# Fitting a nanobody to a potato inhibitor I-type protein

How does a binder grip a surface where acids and arginines sit side by side, next to a strand of isoleucine and valine? A charge that suits one residue may repel its neighbor, while a hydrophobic side chain may cut polar groups off from water. That is the problem at this site on a flowering-plant serine protease inhibitor of the potato inhibitor I-type family.

Target sequence: MSTICEGKSSWPELVGARGDAAAATIERENPRVDAIVIREGSFVTADFRCDRVRVWVNSNRVVVRPPVIG

Starting nanobody (VHH): EVQLVESGGGLVQAGGSLRLSCAASGFTVGDYKTDWYRQAPGKQRVVVASINKKKGTLYSNSVKGRFTISRDNAKNTVYLQMNSLKPEDTAVYYCAAYVMDPFTGIHDIYWGQGTQVTVSS

Predicted complex (target, then binder):
């Protein structure tokens, strides 16, 4: 069952940005979420959450996927 | 070093209450979202409650209205007040947080060791 999450839910424009800058932008644009910067390949929980945005970065801390609520 | 230590679990009769504590060290709990998860035997670990940096809270439908998450920044501790306990609340309860490495800006998830809650009918 899908939950409707309030506010902006996707940030495709942040691919290529620095992870820390992207996280700051996400939290500014949707104050209901916590943005967490995670290295690609990391194990994560399989749950869906409206209060979380995972920001996937490469070894240079550059965003490699569109950040989305989940 | 980052550590989370849960306490307060035990055996309780249905309808009873318990208060779990998650004592944190190596980071300030007010700076990060903290979650309580639980894992029943043979089941996946699932989130039951969370409290974010702005004190916003979220609860799973199965515990909403019965459980309350809170944070005491002076003690660097997060609590889970569990009321009206049911046998289906029986599980190992874990606290967890994504904590940022200030050097890299990358978060990792940290788990406590877990505390057993057993609710008898």
């Amino acid at each position: 069952m899908s939950t409707i999450c309030e506010g902006k839910s996707s940030w495709p424009e942040l691919v290529g940005a620095r992870g820390d800058a992207a996280a700051a932008t996400i939290e500014r644009e949707n104050p209901r979420v916590d943005a967490i910067v995670i290295r690609e390949g990391s194990f994560v929980t399989a749950d869906f959450r409206c209060d979380r945005v995972r920001v996937w970065v490469n070894s240079n801390r550059v965003v490699v996927r569109p950040p989305v609520i989940g | 070093e980052v550590q989370l230590v849960e306490s307060g679990g035990g055996l309780v009769q249905a309808g009873g209450s318990l208060r779990l504590s998650c004592a944190a060290s190596g980071f300030t709990v007010g700076d990060y979202k903290t979650d309580w998860y639980r894992q029943a035997p043979g089941k996946q670990r699932v989130v039951v409650a969370s409290i974010n940096k702005k004190k916003g809270t979220l609860y799973s439908n199965s515990v909403k209205g019965r459980f309350t998450i809170s944070r005491d920044n002076a003690k660097n501790t997060v609590y889970l007040q569990m009321n009206s306990l049911k046998p289906e609340d029986t599980a190992v309860y874990y606290c967890a947080a994504y904590v940022m490495d200030p050097f890299t800006g990358i978060h990792d998830i940290y788990w406590g060791q877990g505390t057993q809650v057993t609710v008898s009918s």

All structures and binding effects here are predicted by computer, not measured at the bench. Residues are numbered sequentially along each chain, rather than by an antibody scheme. Each trial makes substitutions in the parent, the best binder so far, whose three variable loops are CDR1, CDR2 and CDR3.

## Trial 1: His107→Tyr

His107→Tyr in CDR3 is predicted to be harmful. The histidine rests against target Ile36 and Val37 and hydrogen bonds to the Val37 backbone, including through its own main chain. With tyrosine, the complex cannot be modelled reliably; perhaps the larger ring upsets this close pairing.

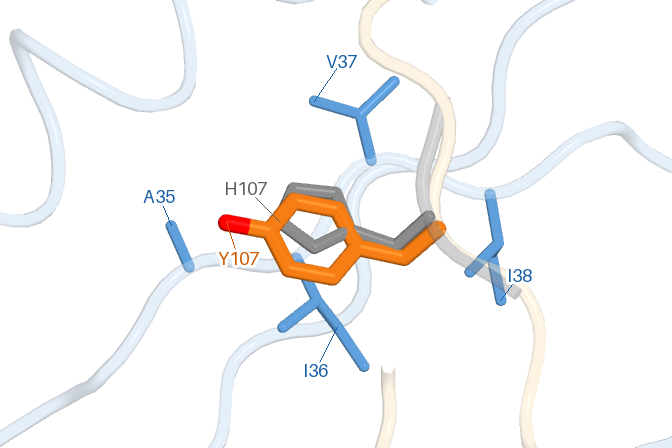
His107→Tyr beside target Ile36 and Val37, with the old side chain gray, the new one orange and target residues blue. Throughout, dashed lines are the polar contacts of just the one model drawn; the text counts only contacts that most of the models share.

## Trial 2: Lys33→Ile + His107→Tyr

With Lys33→Ile + His107→Tyr, computed binding goes down. In the parent, Lys33 of CDR1 forms a salt bridge with target Asp51 but sits near the like-charged target Arg49. Removing that charge does not rescue the Tyr107 design, which again has no dependable binding geometry.

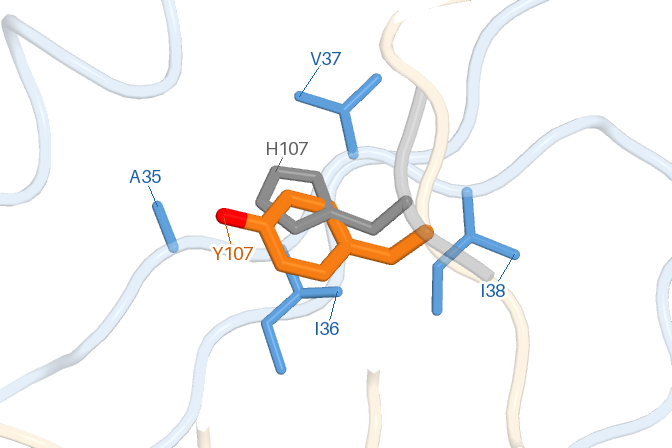
His107→Tyr along the target strand from Ala35 to Ile38.

## Trial 3: Lys33→Ile + Lys54→Arg

Lys33→Ile + Lys54→Arg is predicted to be harmless but no better, so the parent stays. Ile33 trades the salt bridge for packing against target Asp34 and Arg49. In CDR2, where lysine only grazes target Pro31, Arg54 bonds to the target backbone from Pro31 to Val33 and pairs with Asp34. Hydrogen bonds from CDR3 to target Arg61 disappear, however, so gains and losses may cancel.

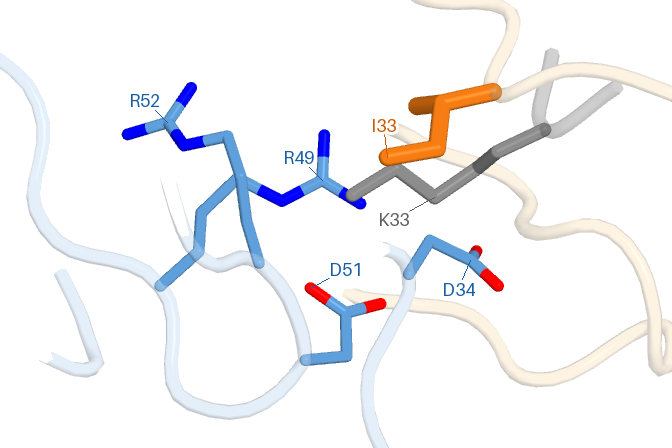
Lys33→Ile among target Asp34, Arg49, Asp51 and Arg52.

## Trial 4: Tyr98→Phe

Tyr98→Phe is expected to reduce affinity. This CDR3 tyrosine lies against target Ile36 and Ile38. Phenylalanine lacks only the hydroxyl, yet gives no convincing arrangement of the complex. The polar tip may matter, though the parent's contacts do not show why.

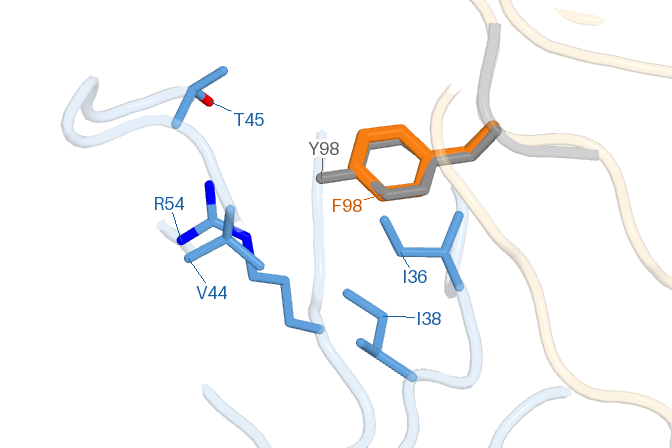
Tyr98→Phe near target Ile36, Ile38 and Thr45.

## Trial 5: Asp31→Ser + Lys33→Met

Asp31→Ser + Lys33→Met is a predicted gain, and this CDR1 pair becomes the parent. Position 31 has no lasting target contact either way. Met33 keeps lysine's packing against target Asp34 and Asp51, shedding both the salt bridge and the charge near target Arg49. Elsewhere, binder Tyr37 and Tyr98 gain hydrogen bonds to target Asp47 and Arg52, respectively, and binder Leu58 meets target Asp51.

Relief of repulsion may contribute, but Ile33 also removes the charge, with no net gain in trial 3. Neither substitution is tested alone, so the credit belongs to the pair.

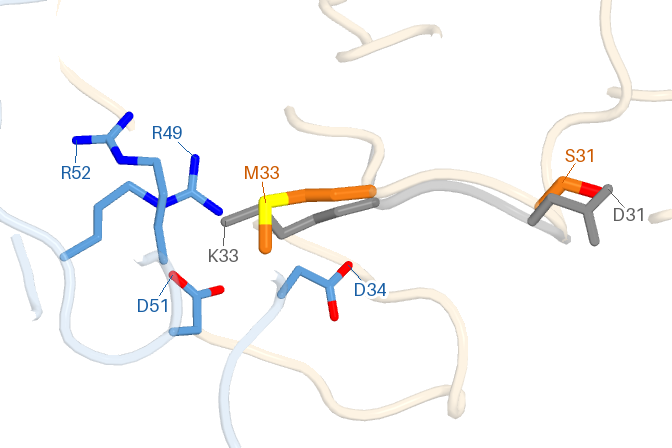
Asp31→Ser + Lys33→Met with target Asp34, Arg49, Asp51 and Arg52.

## Trial 6: Leu58→Lys

Leu58→Lys in CDR2 is predicted to destabilize the complex. Leucine leans on target Asp51, and although lysine could in principle pair with that acid, it finds no stable partner. Binder Val47 also loses touch with target Arg49. A nearby opposite charge does not guarantee a salt bridge.

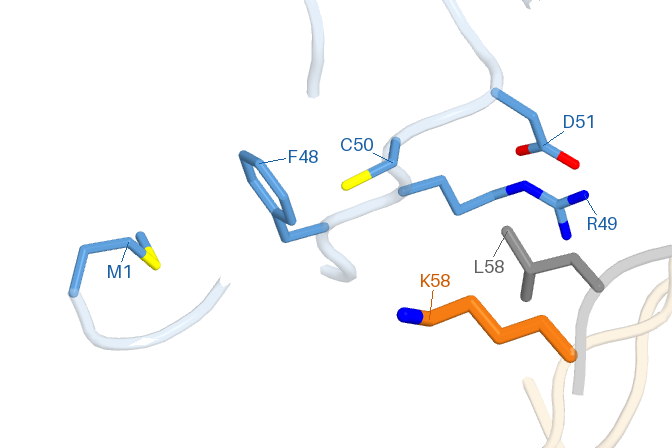
Leu58→Lys beside target Arg49, Cys50 and Asp51.

## Trial 7: Tyr98→Asp

Tyr98→Asp leaves computed binding about level and is not kept. Aspartate still touches target Ile36 but lacks tyrosine's hydrogen bond to target Arg52. General attraction to nearby arginines might compensate, although no salt bridge appears.

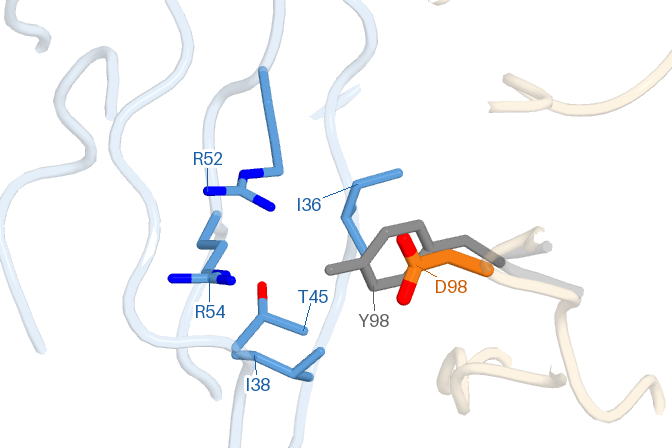
Tyr98→Asp near target Ile36, Arg52 and Arg54.

## Trial 8: Asp108→Ser

Asp108→Ser is predicted to be harmless, and the parent is unchanged. Neither side chain at this CDR3 position holds on to the target, which suggests that the charge here matters little.

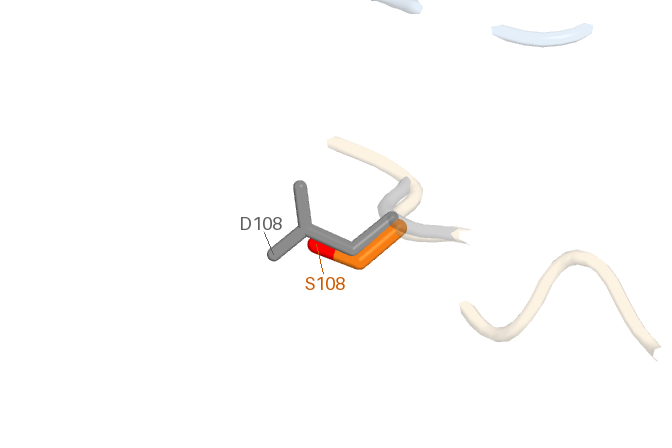
Asp108→Ser, with no target residue close enough to draw.

## Trial 9: His107→Asp

His107→Asp is a predicted loss. Aspartate preserves the hydrogen bonds to the backbone of target Val37 and the contact with target Ile36, but no longer packs against Val37. Together with the tyrosine result, this suggests that histidine's size and shape matter alongside its hydrogen bonding.

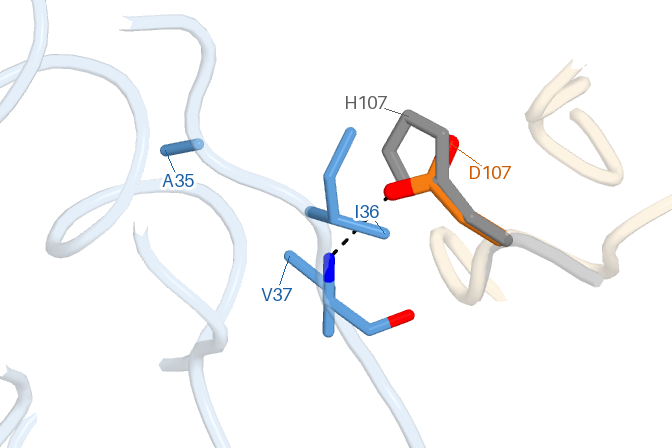
His107→Asp next to target Ala35, Ile36 and Val37.

## Trial 10: Asp35→Glu

Computed binding goes down with Asp35→Glu in CDR1. The salt bridge to target Arg49 survives, but binder Tyr37, Val47 and Tyr98 lose their respective contacts with target Asp47, Arg49 and Arg52. Making room for the extra methylene probably shifts the surrounding interface.

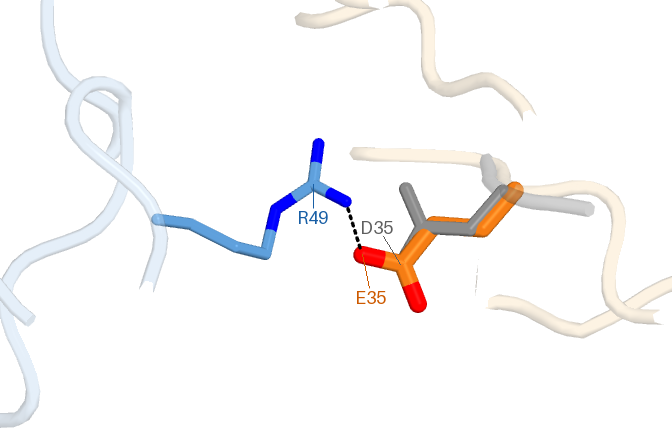
Asp35→Glu with target Arg49.

## Trial 11: Leu58→Gly

Leu58→Gly is expected to reduce affinity. Removing the side chain removes its packing against target Asp51. Lysine forfeits the same contact, so leucine's fit against this target loop seems worth keeping.

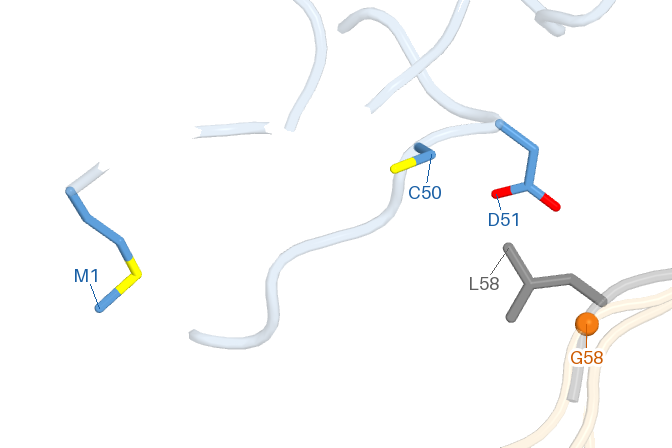
Leu58→Gly near target Met1, Cys50 and Asp51.

## Trial 12: Phe103→Tyr

Phe103→Tyr is predicted to be neutral and is not carried forward. Both residues hydrogen bond to target Arg61 through the CDR3 backbone, an interaction that should be indifferent to a hydroxyl on the ring.

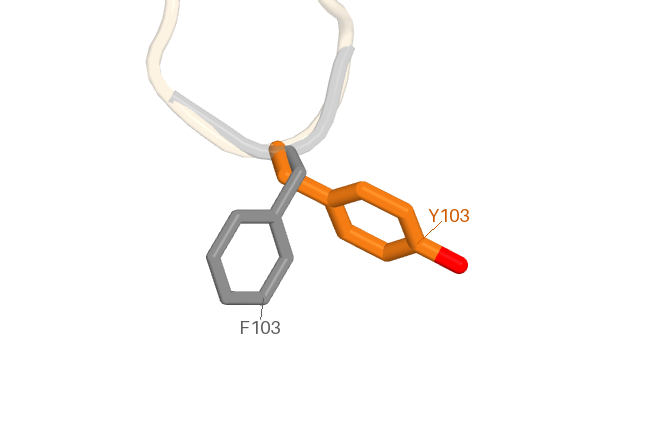
Phe103→Tyr, with no target residue within drawing range.

## Trial 13: Asn52→Ile

Asn52→Ile is predicted to stabilize the complex and joins the parent. The CDR2 asparagine touches only target Asp34, whereas isoleucine also reaches target Arg32, Val33 and Asp51. Even charged residues offer carbon surfaces, and the branched side chain seems to fit them well enough to outweigh a lost contact between binder Ile106 and target Arg39.

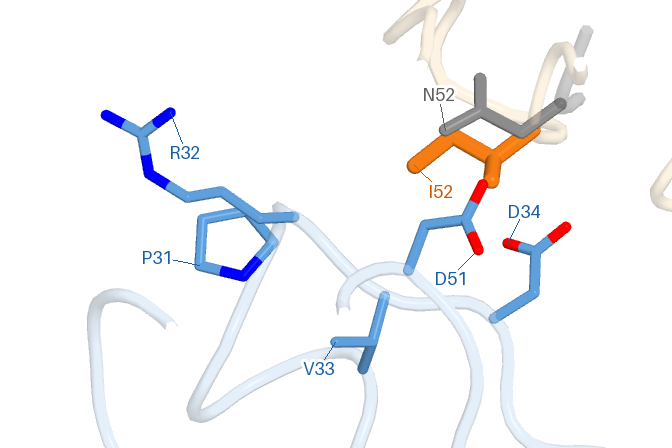
Asn52→Ile among target Arg32, Val33, Asp34 and Asp51.

## Trial 14: Tyr98→Ile

Tyr98→Ile brings a large predicted loss. In this parent, tyrosine nestles against target Ile36 and Arg52 and hydrogen bonds to the latter. With isoleucine, the binder cannot be placed with confidence. Like phenylalanine, and unlike the tolerated aspartate, it has no polar group, which may be the common cause.

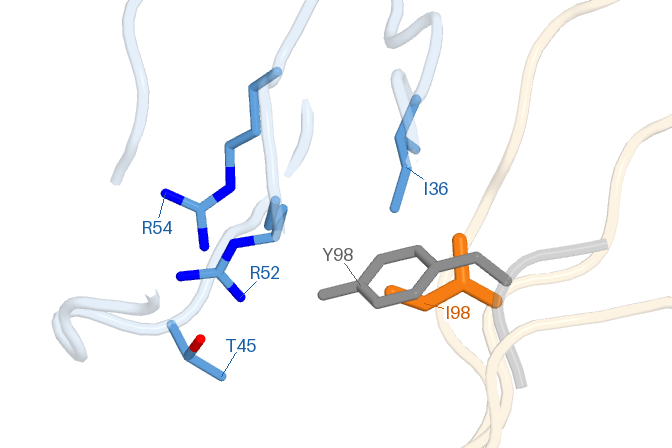
Tyr98→Ile near target Ile36, Thr45 and Arg52.

## Trial 15: Asp35→Glu + Tyr98→Trp

Asp35→Glu + Tyr98→Trp is predicted to be harmful. Glu35 still pairs with target Arg49, while Trp98 retains target Ile36 but lets go of Arg52. Binder Tyr37 also loses its hydrogen bonds to target Asp47 and Arg49. Glutamate alone is unfavorable in trial 10, so tryptophan's share is unclear.

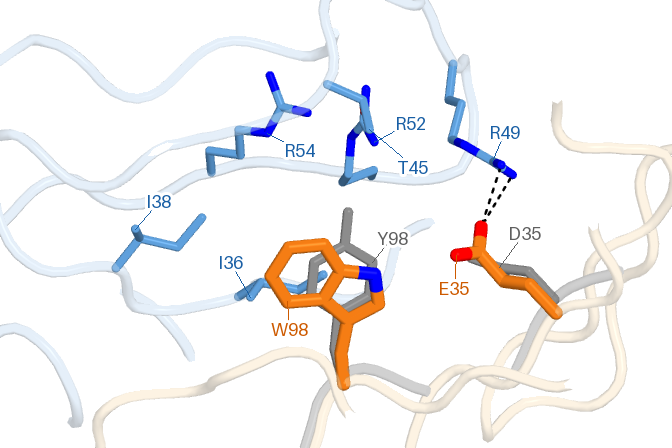
Asp35→Glu + Tyr98→Trp with target Ile36, Arg49 and Arg52.

## Trial 16: Ser50→Tyr

With Ser50→Tyr, computed binding goes down sharply. The small CDR2 serine hydrogen bonds to target Arg49 and Asp51, while the tyrosine variant yields no trustworthy model of the complex. Tyrosine also carries a hydroxyl, but on a ring that probably has no room here.

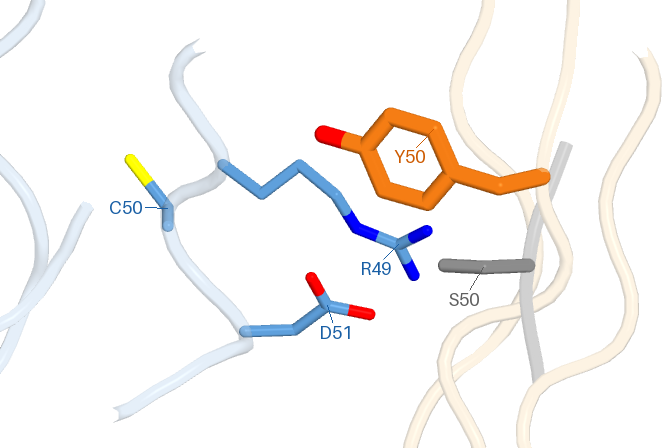
Ser50→Tyr beside target Arg49, Cys50 and Asp51.

## Trial 17: Lys54→Arg

Lys54→Arg is expected to leave affinity much the same, and the parent stands. Lysine by now touches target Pro31 and bonds to the backbone of target Glu27. Arginine adds packing against Glu27 and a bond to the backbone of target Val33, but such contacts may barely repay the cost of displacing water.

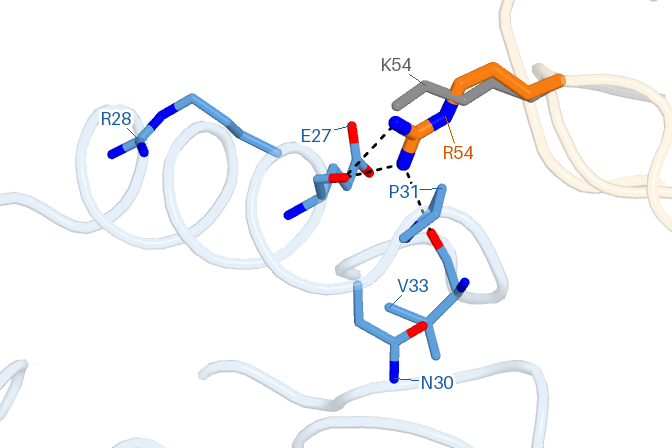
Lys54→Arg near target Glu27, Pro31 and Val33.

## Trial 18: Met100→Glu

Met100→Glu is predicted to destabilize the complex. Neither residue at this CDR3 position makes a persistent target contact, so the contacts do not explain the result. An effect on the loop's shape is one possibility.

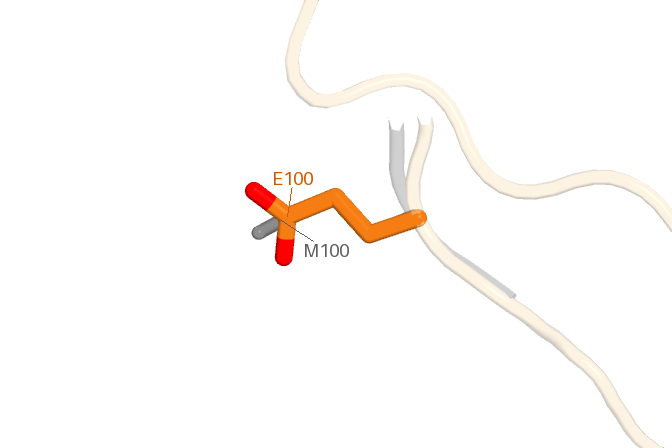
Met100→Glu, with no target residue near enough to show.

## Trial 19: Lys55→Gly

Lys55→Gly is predicted to be helpful and is carried forward. Neither residue steadily engages the target, leaving no direct explanation. Glycine may let CDR2 turn more comfortably, or losing a positive charge may suit this arginine-rich site.

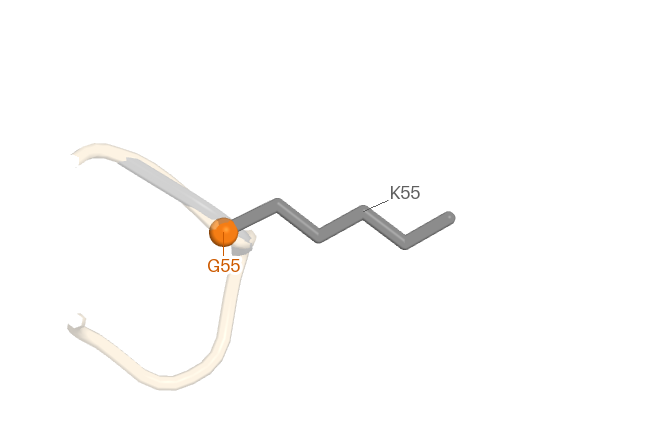
Lys55→Gly, with no target residue close enough to appear.

## The design with Asp31→Ser + Lys33→Met + Asn52→Ile + Lys55→Gly

The best design combines the substitutions from trials 5, 13 and 19. It shows a large predicted gain over the start, and its interface is modelled with confidence.

Final sequence: EVQLVESGGGLVQAGGSLRLSCAASGFTVGSYMTDWYRQAPGKQRVVVASIIKKGGTLYSNSVKGRFTISRDNAKNTVYLQMNSLKPEDTAVYYCAAYVMDPFTGIHDIYWGQGTQVTVSS

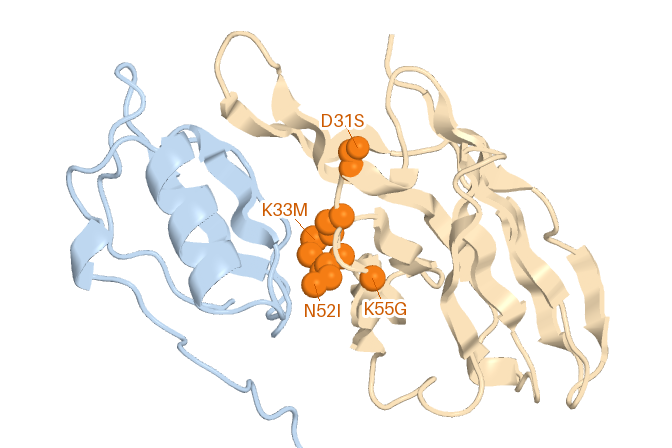
The whole final complex, with the target pale blue, the binder pale orange and side chains that differ from the start as orange spheres.

## What this target wants from a binder

Around target Asp47, Arg49 and Asp51, the predictions favor precisely sized polar partners: binder Asp35 for the salt bridge, with Ser50 and Tyr37 for hydrogen bonds. Beside them they favor uncharged packing from binder Met33, Ile52 and Leu58, all of which touch target Asp51. Binder Lys53 adds a salt bridge to target Glu27 on the helix.

Along the target's hydrophobic strand, the modelled grip comes from binder Ile106, His107 and Tyr98, supported by CDR3 backbone bonds to target Arg61. Histidine is the best residue tried at 107, and position 98 appears to need a polar group.

The predictions argue against a longer acid at binder position 35, bulk at 50, lysine or glycine at 58, a purely hydrophobic side chain at 98, and glutamate at 100. They also favor glycine at 55, a reminder that loop positions without steady target contacts can still affect computed binding.